# Nanobody substitutions at the interface with a STAS/SEC14 domain-containing protein

The target was a STAS/SEC14 domain-containing protein from Xanthomonadaceae.

Target sequence: MAEPTFRIEYQRNGDTLRARFSGDNSALDTLVACWMALAEELRRDPPAALLVVDEMQGAAPDPDELAQFVQSMVGLGFEGVRVAYVEAYALQVPEAEVGEILAREQGFQVRVFGNEAAAAVWLRHGMA

Starting nanobody binder, numbered sequentially: EVQLVESGGGLVQAGGSLRLSCVASGIGANLFWAAWYRQPPGNERDWVATIFSKSTYYADSVKGRFTVSRDNAKNTLYLQMNSLEPEDTATYYCWDVTNNIWGQGTLVTVSS

Folding the sequences together gives this model.
Amino acid sequence: MAEPTFRIEYQRNGDTLRARFSGDNSALDTLVACWMALAEELRRDPPAALLVVDEMQGAAPDPDELAQFVQSMVGLGFEGVRVAYVEAYALQVPEAEVGEILAREQGFQVRVFGNEAAAAVWLRHGMA
Amino acid sequence: EVQLVESGGGLVQAGGSLRLSCVASGIGANLFWAAWYRQPPGNERDWVATIFSKSTYYADSVKGRFTVSRDNAKNTLYLQMNSLEPEDTATYYCWDVTNNIWGQGTLVTVSS
């Protein structure tokens, strides 16, 4: 069997689950596999807050694929969880912000950041 | 327009097995990205299993007992349910994720 092209590292601190994604996200299959794995981990001990640090390399999915992906996350455990998504690559932040809009339209509590320090502050104090 | 029709539900004793089918028809129907959800009486709809391409994913409560599969030639999604428990009693729904289309559901009742 081929080794996966991605890795997820988890850390738990209080009611926050931190997940760091790394590897090559050049296919929708990888995106789906990565977030399905995250959903499984999240359900083991549901947190109040989720910090995703995305260091994956690769092109963002097109907007239609991204919408389908966001839709596919309904009912998997992300509802009611405050999600801070950190895009490590500055040039990809605008594409990640499209995902933020789509997720909020589905009723998810998601916000995109360009750095982890800002995301952590928002998770502790932010409302919006 | 894509349409999904579930079948195979019924009454079964605990420990028994059932196989649910979901037949997709219409332009764009392919079940490449599809899922099973279930709604127990008086409760919210719960995720059961997802198929995406060649990969399958399962809720913890059904892992090892349920198997989702797809027959592309018949444009049909299956849910094989083994070792059924009374807690599996629900209306089971097929969902075409790509087209955001749900079937009408098929009722499964598992008696003690």

All structures and effects on binding were computed, not measured, and reflect how a structure prediction model judged each interface.

1. V97S/N100R changed two CDR3 residues of the starting binder, the initial baseline. Val97 had rested on target Ser72 and hydrogen-bonded through its backbone to target Gln71, which Asn100 also packed against and hydrogen-bonded. Computed binding went down sharply. The mutant could not be placed reliably on the target, possibly because the smaller serine and long, charged arginine fitted this helix poorly.

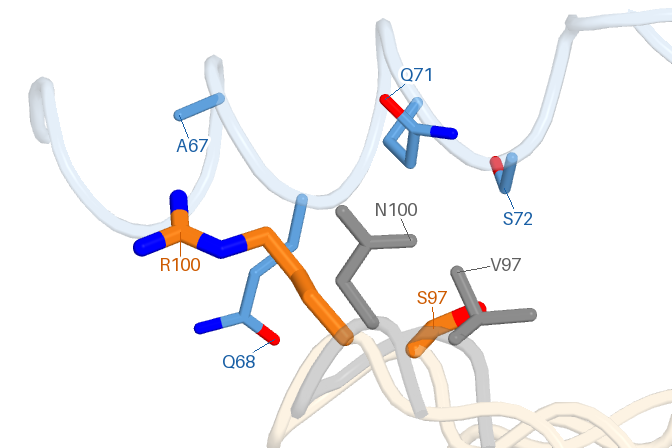
V97S/N100R near target Ala67, Gln68, Gln71 and Ser72, with old side chains gray, new ones orange and target residues blue. Only one of the repeated predictions is pictured each time, with dashes for its possible hydrogen bonds; the text goes by what most predictions agree on, which may be fewer bonds.

2. S53N/V97E replaced binder Ser53, a CDR2 residue that grazed target Asp29, and Val97, which contacted target Gln71 and Ser72. The pair was predicted to weaken binding greatly. Asn53 found no lasting contact, while Glu97 kept those of valine. Binder Thr50 gained target Met36, but Trp47 lost it, and Trp95 lost target Ser72. Placing a charge against uncharged residues may have been costly, although neither substitution was tested alone.

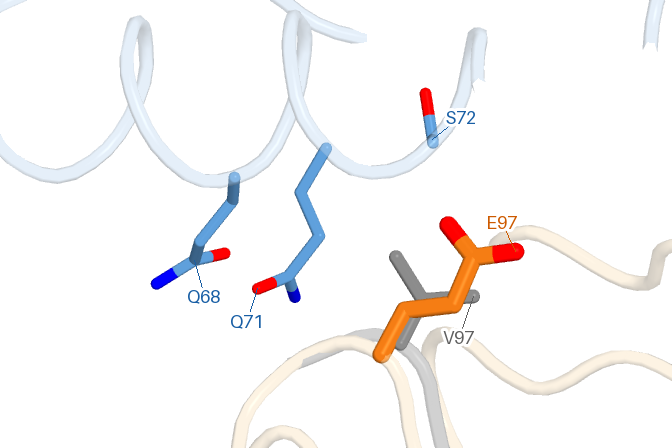
V97E beside target Gln68, Gln71 and Ser72.

3. W95H exchanged the CDR3 tryptophan that lay against target Gln71 and Ser72. Computed binding went up, and this mutant became the baseline. His95 only brushed Gln71, and binder Val97 lost its backbone hydrogen bond, but binder Tyr37, Thr50 and Tyr57 gained packing on target Val74, Met36 and Ala33, respectively. Removing the bulky indole may have let the rest of the binding face settle closer.

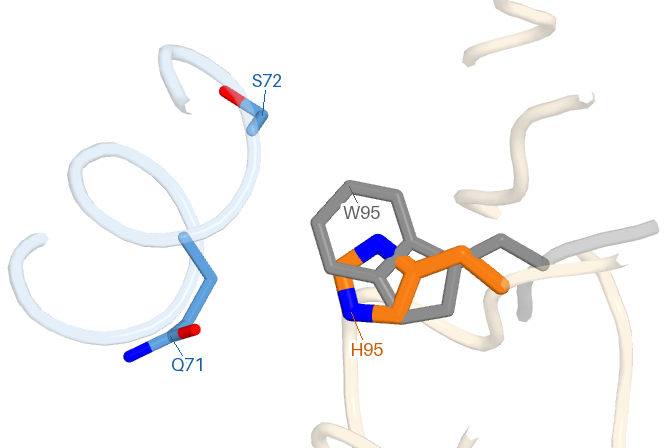
W95H with target Gln71 and Ser72.

4. W33F/Y57K altered two aromatic binder residues. Trp33 in CDR1 had spanned target Leu28, Val32, Gln68, Phe69 and Ser72, and Tyr57 in CDR2 had covered target Val32, Ala33 and Met36. The mutant was expected to be a much weaker binder. No dependable pose emerged. Lysine plausibly suited the nonpolar patch beneath position 57 poorly, but its effect could not be separated from that of the smaller ring at 33.

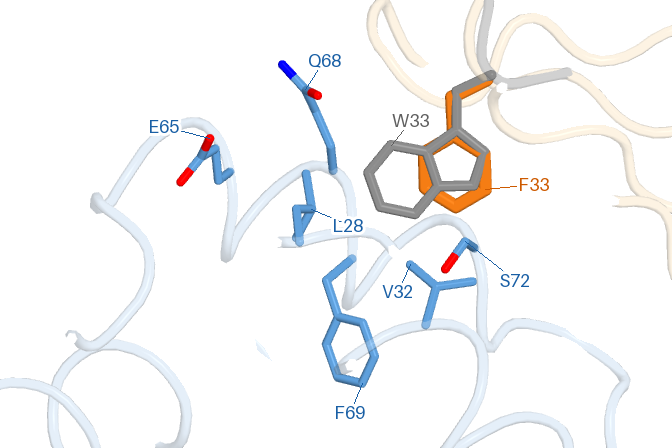
W33F, laid onto the baseline pose, with target Leu28, Val32, Glu65, Gln68, Phe69 and Ser72.

5. W33Y/Y57F kept both positions aromatic, changing the binder tryptophan that bridged two target helices and the tyrosine over target Val32, Ala33 and Met36. A large fall in computed binding followed, and the baseline stood. The docking was too uncertain to assign contacts. Aromatic character alone was apparently insufficient, perhaps because a hydroxyl was added at one site and removed from the other.

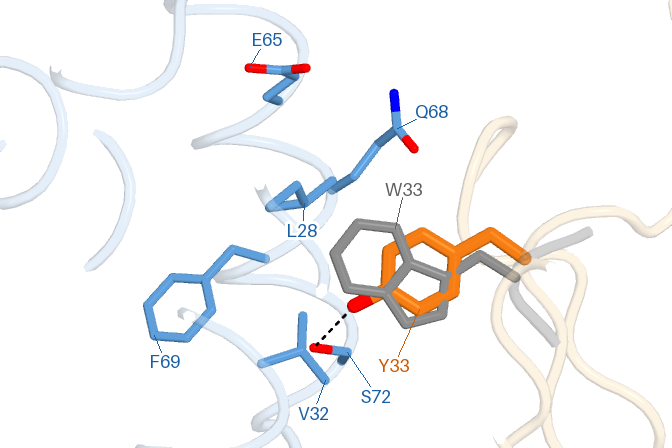
W33Y among target Leu28, Val32, Glu65, Gln68, Phe69 and Ser72.

6. W33T changed only binder Trp33, whose ring reached from target Leu28 and Val32 across to Gln68, Phe69 and Ser72. This was predicted to weaken binding severely. The model gave no credible complex. Threonine was probably too short to fill the space between the helices, and the single substitution showed that position 33 mattered in its own right.

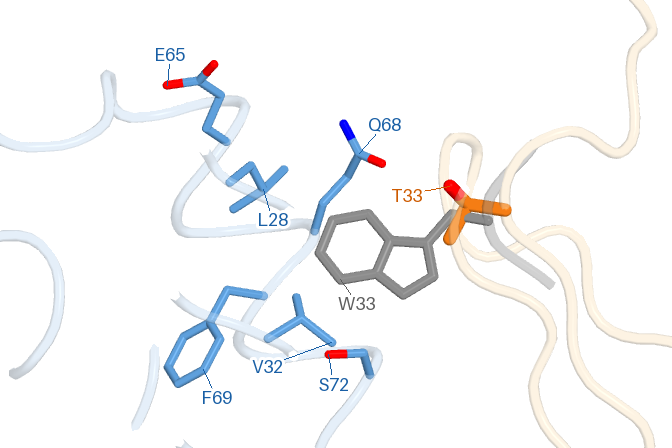
W33T facing target Leu28, Val32, Glu65, Gln68, Phe69 and Ser72.

7. H95L/V97S replaced binder His95, in marginal contact with target Gln71, and Val97, which in this baseline packed against target Gln68, Gln71 and Ser72. Computed binding dropped steeply. Leu95 held no consistent contact, Ser97 merely skimmed valine's former partners, and binder Trp33 lost target Leu28. Reduced nonpolar bulk at 97 was a plausible cause, though the two effects were not separable.

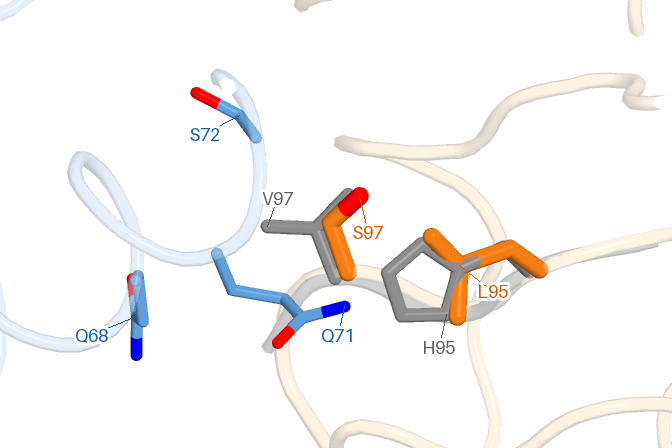
H95L/V97S next to target Gln68, Gln71 and Ser72.

8. Y57R/T98A exchanged binder Tyr57, lying over target Val32, Ala33 and Met36, and Thr98, a CDR3 residue touching target Gln68. The expected result was a far weaker binder. Its position on the target was unresolved. Arginine may have been a poor replacement for a ring on a nonpolar surface, and alanine offered less side chain to meet Gln68.

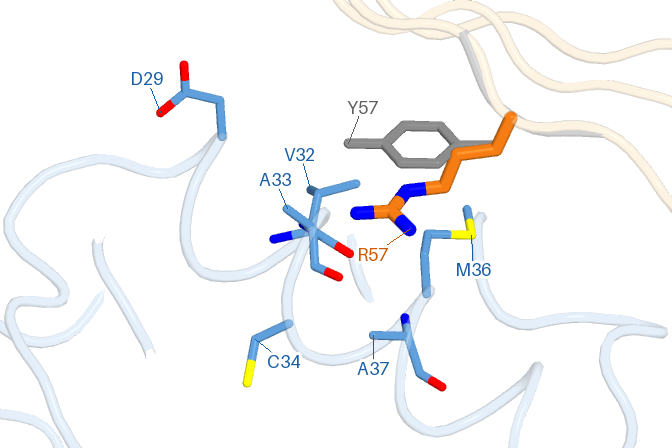
Y57R, superimposed on the baseline pose, with target Asp29, Val32, Ala33, Cys34, Met36 and Ala37.

9. Y57D/T98I revisited the same binder residues, the tyrosine on the target's Met36 helix and the threonine against target Gln68. Computed binding went down by a wide margin, again without a trustworthy pose. Both positive and negative charges at 57 had now accompanied large predicted losses. That suggested a need for uncharged packing there, although each mutant carried a second substitution.

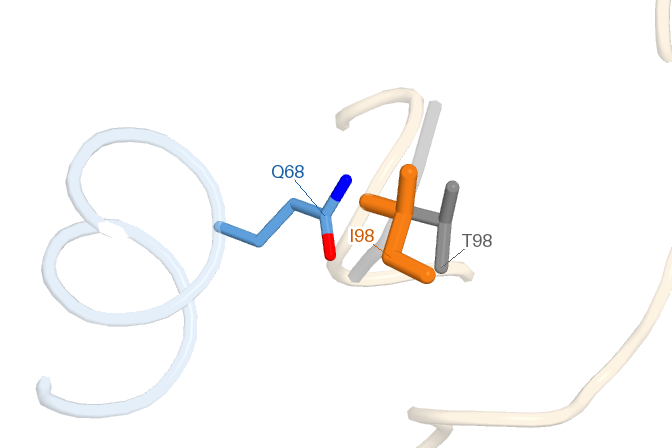
T98I, overlaid on the baseline pose, beside target Gln68.

10. N100K replaced binder Asn100, which both hydrogen-bonded to and packed against target Gln71. The substitution was predicted to weaken binding and was not kept. Lys100 made only glancing contact with Gln71. Binder His95 and Thr98 gained hydrogen bonds to target Gln71 and Gln68, respectively, but binder Trp33 lost target Leu28 and Tyr37 lost packing on target Val74. The added hydrogen bonds apparently did not offset the looser packing.

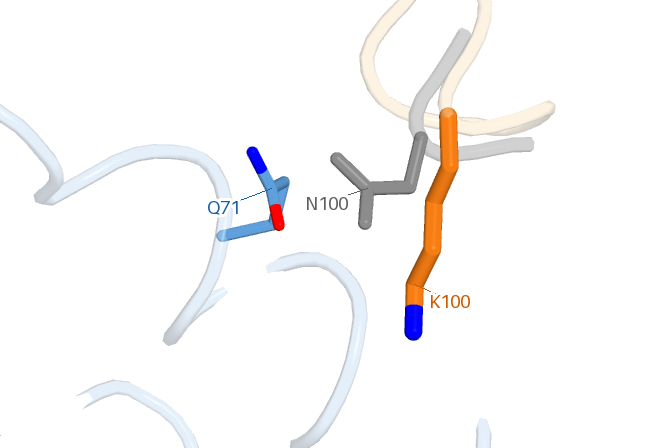
N100K with target Gln71.

11. F52Y/N100G changed binder Phe52, seated in CDR2 on target Leu28, Asp29 and Val32, and Asn100, the partner of target Gln71. Computed binding went down. Tyr52 preserved the ring's contacts and added a hydrogen bond to the Asp29 backbone, whereas Gly100 had no stable partner and binder Tyr57 lost target Ala33. The missing side chain at 100 seemed the likelier cause.

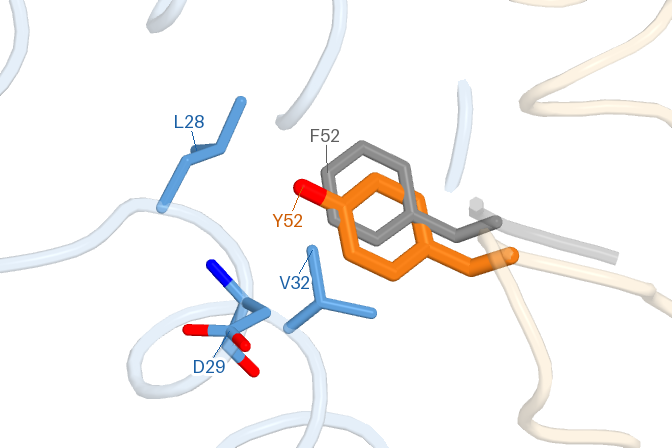
F52Y against target Leu28, Asp29 and Val32.

12. W33S/V97S put serine in place of binder Trp33, which bridged the two target helices, and Val97, which lay on target Gln68, Gln71 and Ser72. This mutant was expected to be a weaker binder than the baseline. Ser33 reached only Gln68, and Ser97 kept Gln71 and Ser72. Binder Phe52 and Thr98 made new contacts with Gln68, but Asn100 lost its hydrogen bond to Gln71. Lost packing probably drove the decline; the contacts did not explain why it was milder than with W33T.

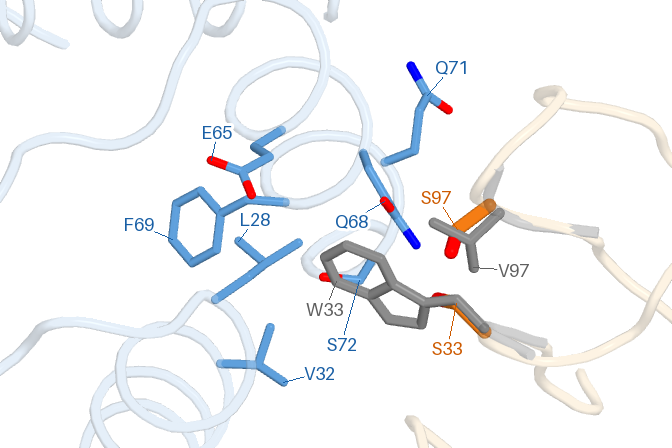
W33S/V97S with target Leu28, Val32, Glu65, Gln68, Phe69, Gln71 and Ser72.

13. T50N/F52L altered two CDR2 residues: Thr50, touching target Met36, and Phe52, covering target Leu28, Asp29 and Val32. Together they were predicted to weaken binding substantially. No convincing arrangement of the two proteins was found. Leucine may have covered less surface than the flat ring, or asparagine may have been too polar beside methionine.

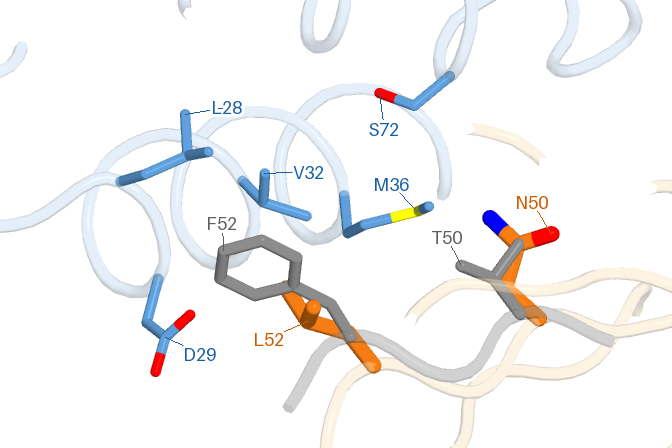
T50N/F52L near target Leu28, Asp29, Val32, Met36 and Ser72.

14. V97L/N100I replaced binder Val97, against target Gln68, Gln71 and Ser72, and Asn100, hydrogen-bonded to Gln71. The pair was predicted to strengthen binding and joined W95H in the baseline. Leu97 packed on Gln71 and Ser72, while Ile100 lay on Gln71 and reached target Ala67. Binder His95 now hydrogen-bonded to Gln71, the Thr98 backbone bonded to Gln68, and Trp47 gained target Gly75. The aliphatic side chains probably covered the helix better, since even glutamine offers a nonpolar stem for packing.

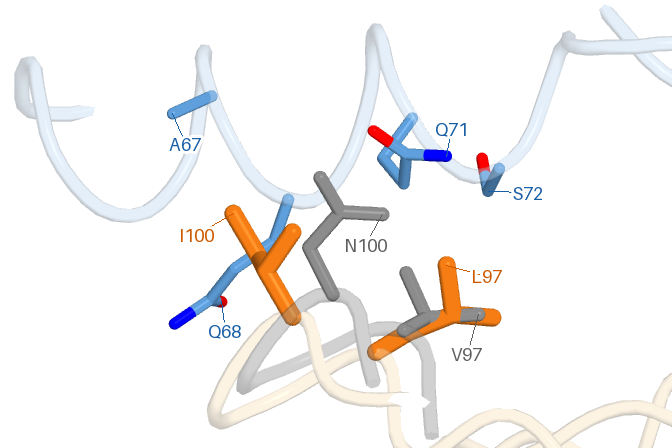
V97L/N100I along target Ala67, Gln68, Gln71 and Ser72.

15. W33F/H95L changed binder Trp33, which contacted target Leu28, Val32, Gln68, Phe69 and Ser72, and His95, now packed against and hydrogen-bonded to target Gln71. Computed binding rose, and both substitutions were carried forward. Phe33 retained every partner except Phe69, Leu95 packed on Gln71, and binder Trp47 regained target Met36. Hydrogen bonds from binder positions 95 and 98 were lost, suggesting that nonpolar fit mattered more. Each substitution had earlier appeared in a mutant with much lower computed binding, so its partner or the surrounding residues probably shaped the result.

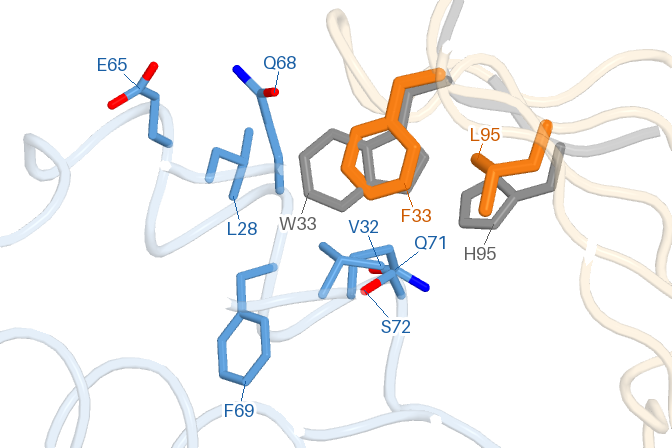
W33F/H95L with target Leu28, Val32, Glu65, Gln68, Phe69, Gln71 and Ser72.

16. F52Y/L97F exchanged binder Phe52, on target Leu28, Asp29 and Val32, and Leu97, on target Gln71 and Ser72. Computed binding was essentially unchanged, so the baseline was retained. Each new ring kept its predecessor's partners. Both sites appeared to tolerate the extra bulk, consistent with Gly100 having caused the decline in mutant 11.

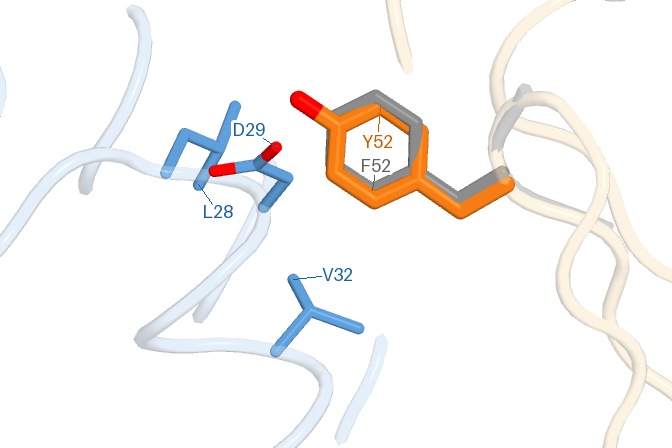
F52Y beside target Leu28, Asp29 and Val32.

17. L97V/I100N restored the starting residues in place of binder Leu97, on target Gln71 and Ser72, and Ile100, on target Ala67 and Gln71. A much weaker binder was expected. Val97 additionally touched target Gln68, binder Thr98 packed against and hydrogen-bonded to that residue, and Asn100 recovered its hydrogen bond to Gln71. However, the Ala67 contact disappeared, and binder Asp60 sat near the like-charged target Glu40. Nonpolar coverage again seemed to outweigh added hydrogen bonds.

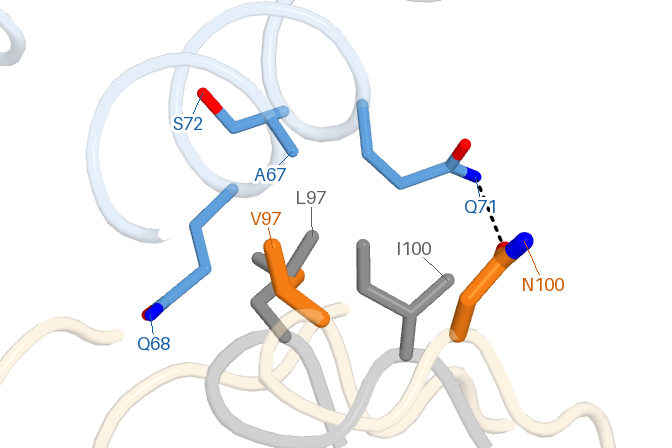
L97V/I100N with target Ala67, Gln68, Gln71 and Ser72.

18. Y57V changed only binder Tyr57, which in this baseline rested on target Ala33 and Met36. Computed binding fell sharply, and the substitution was discarded. The binder adopted a different pose, with Val57 on target Leu28, Asp29 and Val32, the patch previously held by binder Phe52. A small nonpolar residue thus seemed insufficient, and the tyrosine probably helped fix the binder's orientation.

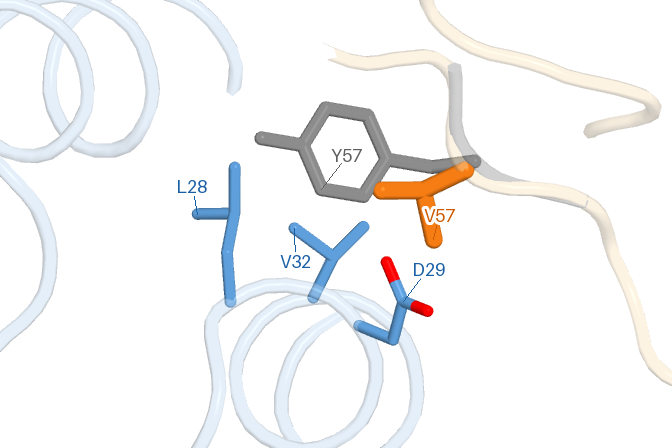
Y57V with target Leu28, Asp29 and Val32, the old binder laid onto the new pose.

The best design was mutant 15, carrying W33F/W95L/V97L/N100I relative to the start. It had a confidently modelled interface and was expected to be a far stronger binder than the starting nanobody.

Final sequence: EVQLVESGGGLVQAGGSLRLSCVASGIGANLFFAAWYRQPPGNERDWVATIFSKSTYYADSVKGRFTVSRDNAKNTLYLQMNSLEPEDTATYYCLDLTNIIWGQGTLVTVSS

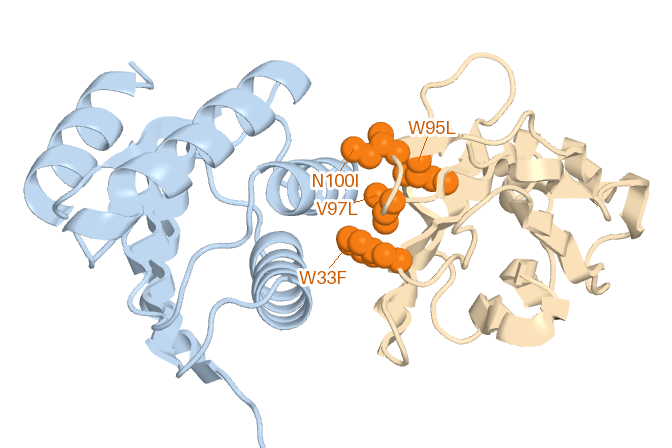
The final complex, with the target pale blue, the binder pale orange and side chains that differ from the start as orange spheres.

The predictions favored broad nonpolar coverage of two target helices. On the first, binder Phe52 covered target Leu28, Asp29 and Val32, with tyrosine apparently tolerated, while binder Tyr57 covered target Ala33 and Met36 and Thr50 also touched Met36. Binder position 33 bridged the helices and did best with phenylalanine or tryptophan. Around target Ala67, Gln71 and Ser72 on the second helix, the favored CDR3 had leucine at 95, leucine or phenylalanine at 97, and isoleucine at 100.

Framework residues completed the modelled interface but were never varied. Binder Trp47 packed on target Met36, Gly75 and Leu76, and Tyr37 hydrogen-bonded to the backbone of target Val74. Binder Asp60 and Lys63 formed salt bridges with target Arg43 and Glu40, respectively.

The predictions argued against small residues at binder position 33, replacing Tyr57, returning to tryptophan at 95, and lysine at 100. On evidence from paired substitutions only, they also disfavored serine or glutamate at 97 and glycine or arginine at 100. Extra hydrogen bonds did not make up for lost packing in the computed binding.